Designing an antibody against a Salmonella GntR-type domain

The target is the GntR-type helix-turn-helix domain of a putative transcriptional regulator of 2-aminoethylphosphonate degradation operons in Salmonella typhimurium.

Target sequence: IPQYLLIKAQLQARIQSGALKSGDKLPSERELCAIFNTTRITIRESLAQLESSGLIWRADRRGWFVTPE

The site spans a helix carrying Gln10, Arg14 and Ser17, the following loop, and another helix carrying Ile35 and Phe36. Our binder is an antibody Fv whose residues are marked VH or VL; unmarked residues are the target's. Numbering is sequential along each chain.

Starting design and first lead: VH: QVQLVQSGAEVKKPGASVKVSCKAFGYSFTDYNIHWVRQAPGQGLEWVGWINPDNGKTNYAQKFQGRVTMTRDTSISTAYMELSRLRSDDTAVYYCARDTGIMISLDIWGQGTMVTVSS VL: DIQMTQSPSSVSASVGDRVTIACRASESIVLILNWYQQRPGKAPQLLIYATKRLYSGVPSRFSGSGSGTDFTLTINSLQPEDFATYYCQQDFLNILTFGGGTKLEIK

Every structure and binding effect here is computed, with nothing measured.

Problem 1. Can you tell me whether VH T30Y+W50Q damages the interface?

Solution. Yes, predicted binding suffers, so we keep the current lead. VH Tyr30 retains the hydrogen bond to Lys21, which uses the binder's backbone. VH Gln50, however, gives up tryptophan's packing against Ser17, and hydrogen bonds to the Gln16 and Ser17 backbones disappear. Losing the broad ring is the likelier cause.

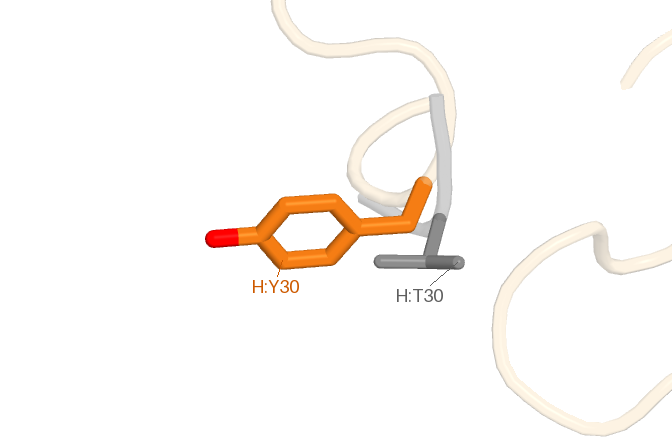
VH T30Y, with no target residue near enough to draw; close-ups show old side chains in gray, new ones in orange and target residues in blue. Dashes in these pictures mark polar contacts in a single prediction; the text counts only contacts that most of the models share.

Problem 2. If we built VH M103I + VL I32S+R53K, would it beat the current lead?

Solution. Probably not; they are predicted to be even, and the lead stays. VH Ile103 trades methionine's contact with Ile35 for Gln10 and Phe36, while the small VL Ser32 lets go of Phe36. These shifts may cancel. VL 53 remains marginal.

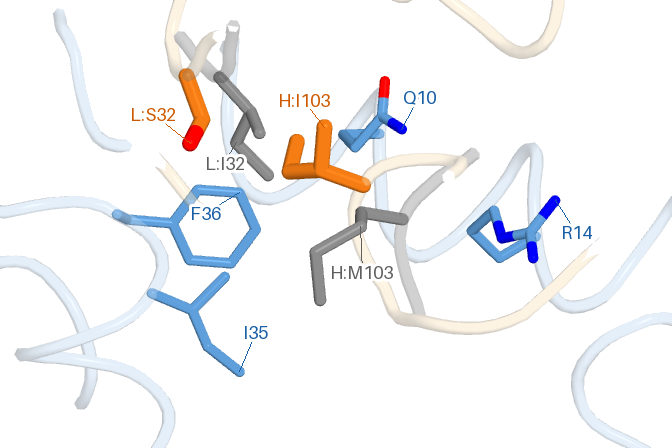
VH M103I + VL I32S beside target Gln10, Arg14, Ile35 and Phe36.

Problem 3. Any binding penalty from VH D99Y+M103R + VL D91L?

Solution. Yes, a large predicted penalty, so none is kept. VH Tyr99 touches Ala19 but cannot replace aspartate's salt bridge to Arg14. VH Arg103 abandons the hydrophobic Ile35, and VL 91 loses its backbone hydrogen bond to Gln10. Any of these losses could contribute.

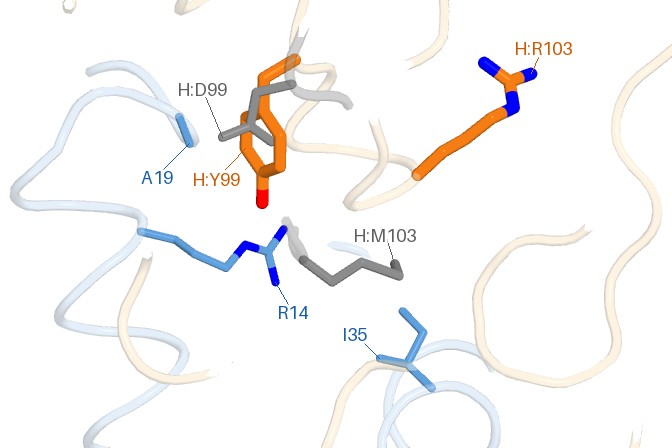
VH D99Y+M103R with target Arg14, Ala19 and Ile35.

Problem 4. Does VL I29T+L93T improve binding, or is it a liability?

Solution. Neither; it is predicted to be neutral, and the lead stands. VL Thr29 still meets Leu6, while VL Thr93 keeps Ala9, Ala13 and the backbone bond to Gln10. A smaller, partly polar side chain seems sufficient for these contacts.

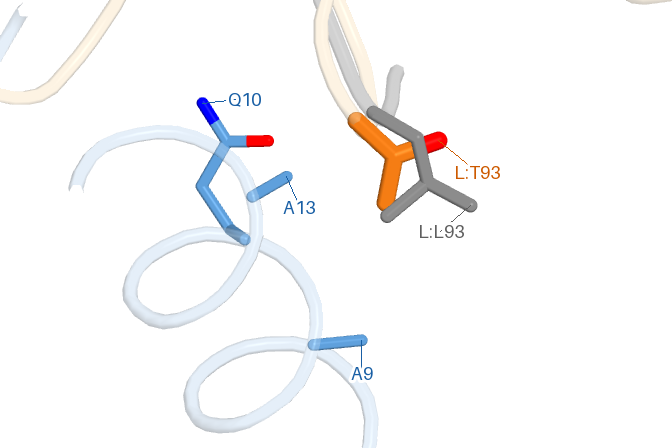
VL L93T with target Ala9, Gln10 and Ala13.

Problem 5. Would you say VH D99E + VL D91L+F92L damages the interface?

Solution. Yes, modelled binding suffers, and we discard it. VH Glu99 preserves the Arg14 salt bridge, VL Leu91 adds packing there, and VL 92 stays peripheral. Yet hydrogen bonds from VH Thr30, Asn33 and Gly101 vanish. Keeping the charge may not suffice when the surrounding fit shifts.

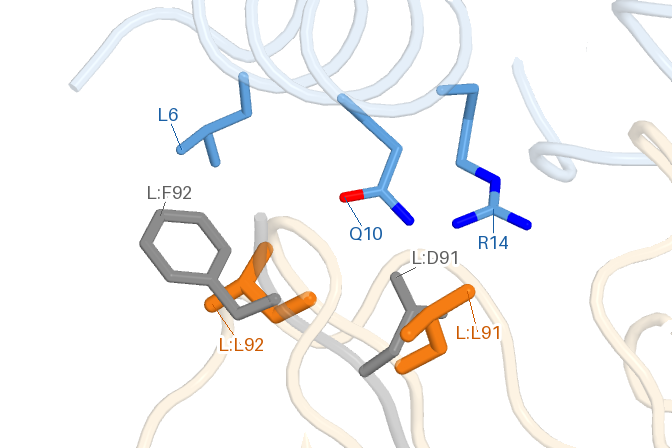
VL D91L+F92L with target Leu6, Gln10 and Arg14.

Problem 6. Assuming VH N33L + VL N94F were built, would it outdo the current lead?

Solution. Probably not; predicted binding is level, so the lead is unchanged. The two asparagines had hydrogen-bonded to Ala13, Arg14 and Ser17. Now VH Leu33 rests on Ala19, and VL Phe94 covers Arg14, Ser17 and Ala19. New packing may offset the lost polar bonds.

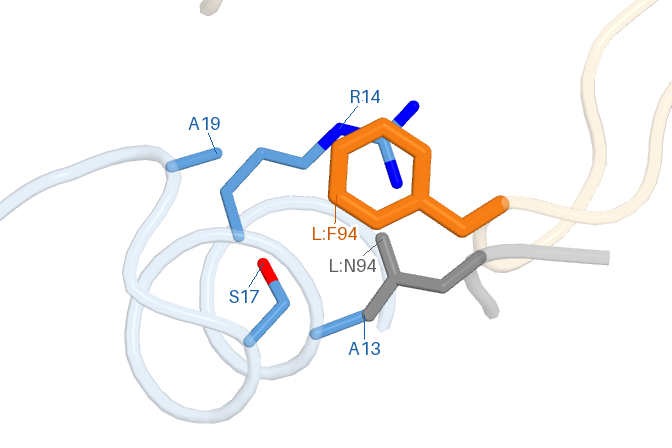
VL N94F with target Ala13, Arg14, Ser17 and Ala19.

Problem 7. Any binding penalty from VL R53K+N94D?

Solution. Yes, a penalty is predicted, and the pair is dropped. VL Lys53 only grazes Ala34. VL Asp94 gains a salt bridge to Arg14 and a bond to Ser17, but loses asparagine's bond to the Ala13 backbone. Hydrogen bonds from VH Asn33 and VL Asp91 also go. An added salt bridge does not guarantee a net gain.

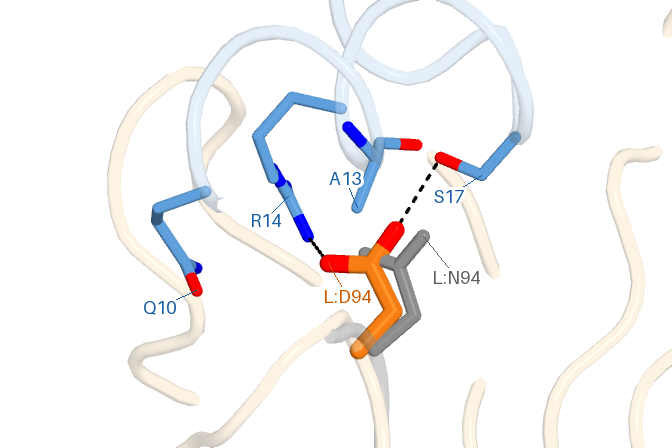
VL N94D with target Gln10, Ala13, Arg14 and Ser17.

Problem 8. Does VH N33F+I102V + VL I29R help binding, or is it a liability?

Solution. It improves predicted binding and becomes the current lead. VH Phe33 exchanges a hydrogen bond for packing across Ser17, Gly18 and Ala19, small residues that a flat ring can approach closely. VH Val102 keeps most of isoleucine's hydrophobic contacts, swaps Leu32 for Phe36, and bonds to Gln10 through its backbone. VL Arg29 still touches Leu6. We cannot credit any one substitution.

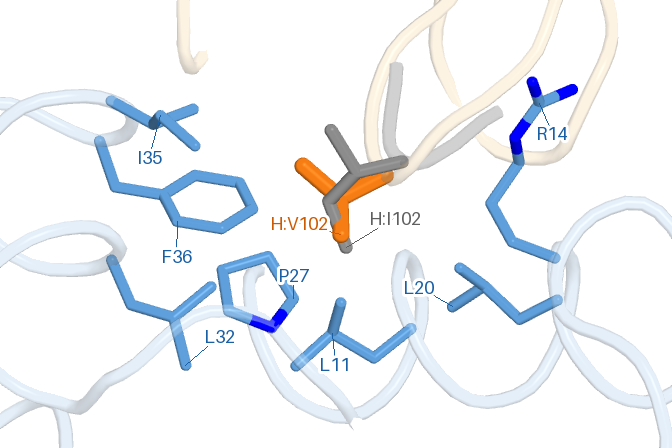
VH I102V among target Leu11, Leu20, Pro27, Leu32, Ile35 and Phe36.

Problem 9. Can you tell whether VH M103I + VL N94E damages the interface?

Solution. No, it is predicted to benefit binding, and both substitutions join the lead. VH Ile103 settles against Ile35 and Phe36, where methionine had come to make only glancing contact. VL Glu94 turns a hydrogen bond with Arg14 into a salt bridge, packs along that residue and keeps the Ser17 bond. Its extra reach may suit the site better than aspartate's, although the accompanying substitutions differ.

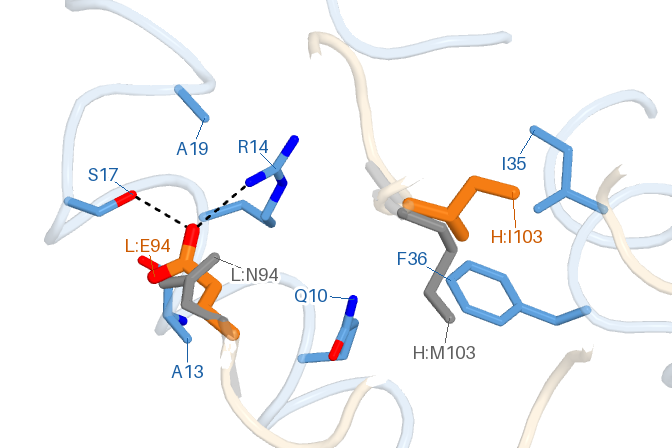
VH M103I + VL N94E with target Ala13, Arg14, Ser17, Ile35 and Phe36.

Problem 10. If we built VL L33V+K52S, would it beat the current lead?

Solution. Most likely, yes; computed binding improves, making this the lead. VL 33 has no lasting target contact before or after, and VL Ser52 loses lysine's faint touch on Asn37. Direct contacts do not explain the gain. It may be indirect, since VL Leu31 and Asp91 gain contacts with Gln10, as VL Phe92 does with Leu6.

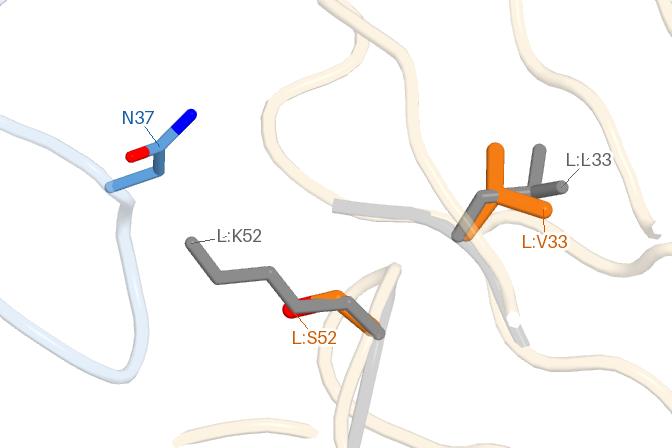
VL L33V+K52S with target Asn37.

Problem 11. Any binding penalty from VH G101Y + VL E94T?

Solution. Yes, the predicted penalty is severe, and the lead stays. VH Tyr101 keeps its backbone bond to Arg14 and reaches Leu20 and Pro27, but neighbouring VH Val102 loses Leu11. VL Thr94 retains only Ala13, giving up Arg14 and Ser17. Crowding and the missing salt bridge are both plausible causes.

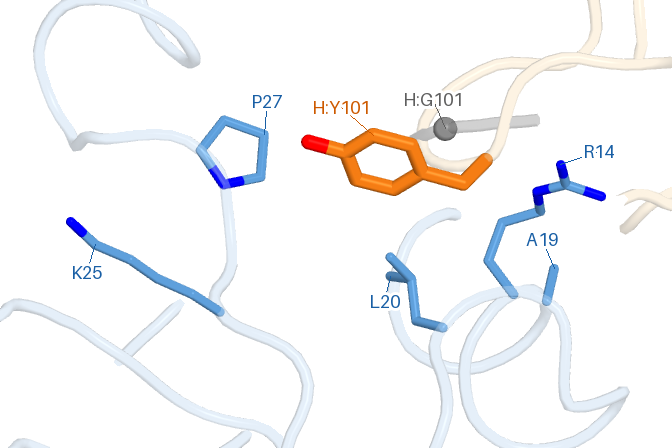
VH G101Y with target Arg14, Ala19, Leu20, Lys25 and Pro27.

Problem 12. Does VH F33L + VL D91Y improve binding, or is it a liability?

Solution. It is a slight predicted liability, so we leave it. VH Leu33 holds Ala19 but no longer spans Ser17 and Gly18. VL Tyr91 replaces a side-chain hydrogen bond to Gln10 with packing. Thinner coverage of the target loop may account for part of the cost.

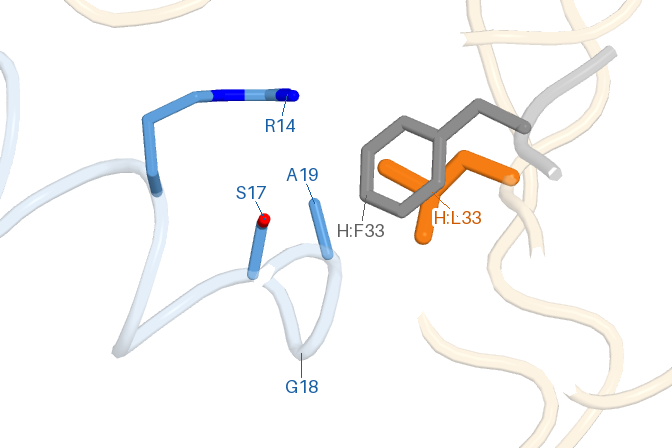
VH F33L with target Arg14, Ser17, Gly18 and Ala19.

Problem 13. Would you say VL R53K+D91G damages the interface?

Solution. No, predicted binding holds, though without a gain we keep the lead. VL Lys53 sits more firmly on Ala34. VL Gly91 loses its hydrogen bonds to Gln10, but the VH Val102 backbone and VL Phe92 pick up that residue, perhaps compensating.

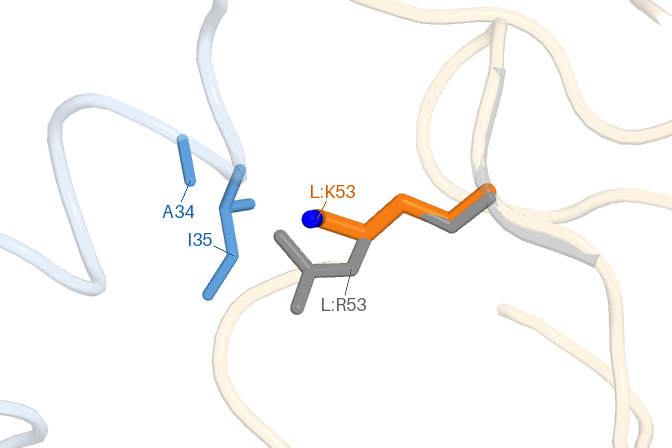
VL R53K with target Ala34 and Ile35.

Problem 14. Assuming VH V102K + VL E94W were built, would it beat the current lead?

Solution. Probably not; it is predicted to fall far short, and we set it aside. VH Lys102 leaves the entire hydrophobic patch that valine occupied, plausibly because burying a charge is costly, and makes only a backbone bond to Arg14. VL Trp94 lies against Arg14 and Ala19. The salt bridges from VL 94 and VH Asp99 to Arg14 are gone, although VL Asp91 forms one.

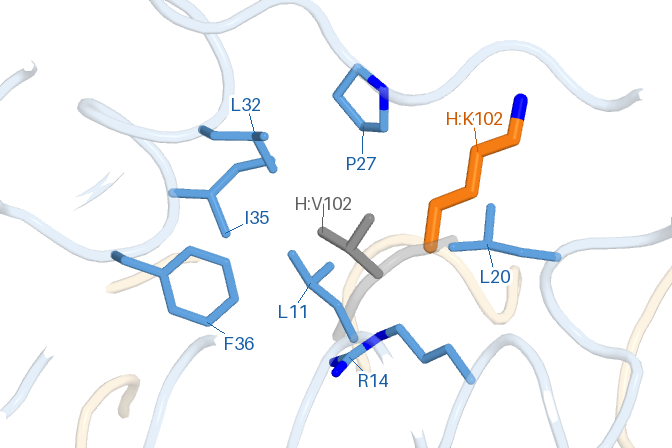
VH V102K with target Leu11, Arg14, Leu20, Pro27, Leu32, Ile35 and Phe36.

The best design comes from trial 10 and carries VH N33F+I102V+M103I + VL I29R+L33V+K52S+N94E. It is predicted to bind far better than the start, with a confidently modelled interface.

Final design: VH: QVQLVQSGAEVKKPGASVKVSCKAFGYSFTDYFIHWVRQAPGQGLEWVGWINPDNGKTNYAQKFQGRVTMTRDTSISTAYMELSRLRSDDTAVYYCARDTGVIISLDIWGQGTMVTVSS VL: DIQMTQSPSSVSASVGDRVTIACRASESRVLIVNWYQQRPGKAPQLLIYATSRLYSGVPSRFSGSGSGTDFTLTINSLQPEDFATYYCQQDFLEILTFGGGTKLEIK

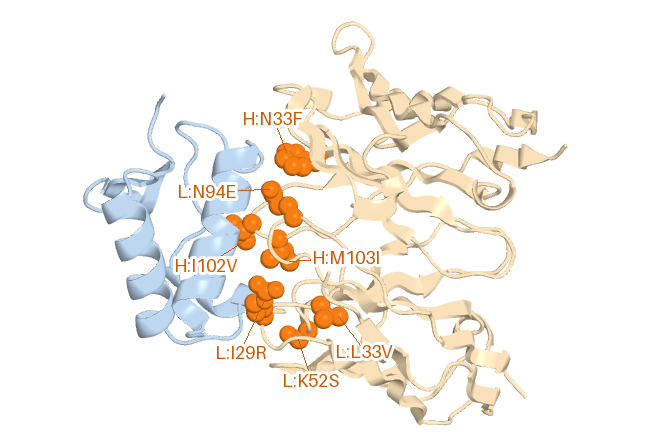
The final complex, with the target pale blue, the binder pale orange and side chains that differ from the start as orange spheres.

So what does this target want? The predictions favor branched hydrophobic side chains at VH 102 and 103, the first against Leu11, Leu20, Pro27 and Leu32, and both against Ile35 and Phe36. They favor acidic partners for Arg14, namely VH Asp99 and VL Glu94, and aromatic rings at VH 33 and 50 around Ser17. VL Leu31 and VL 91 to 93 cover the helix around Gln10, with some tolerance for change, while VL Val33 and Ser52 appear to help as a pair from outside the interface.

The predictions disfavor designs with positive charge at VH 102 or 103, bulk at VH 101, no ring at VH 50, or either of those acids stripped from Arg14. Because substitutions were tried in groups, each single-position preference remains an inference.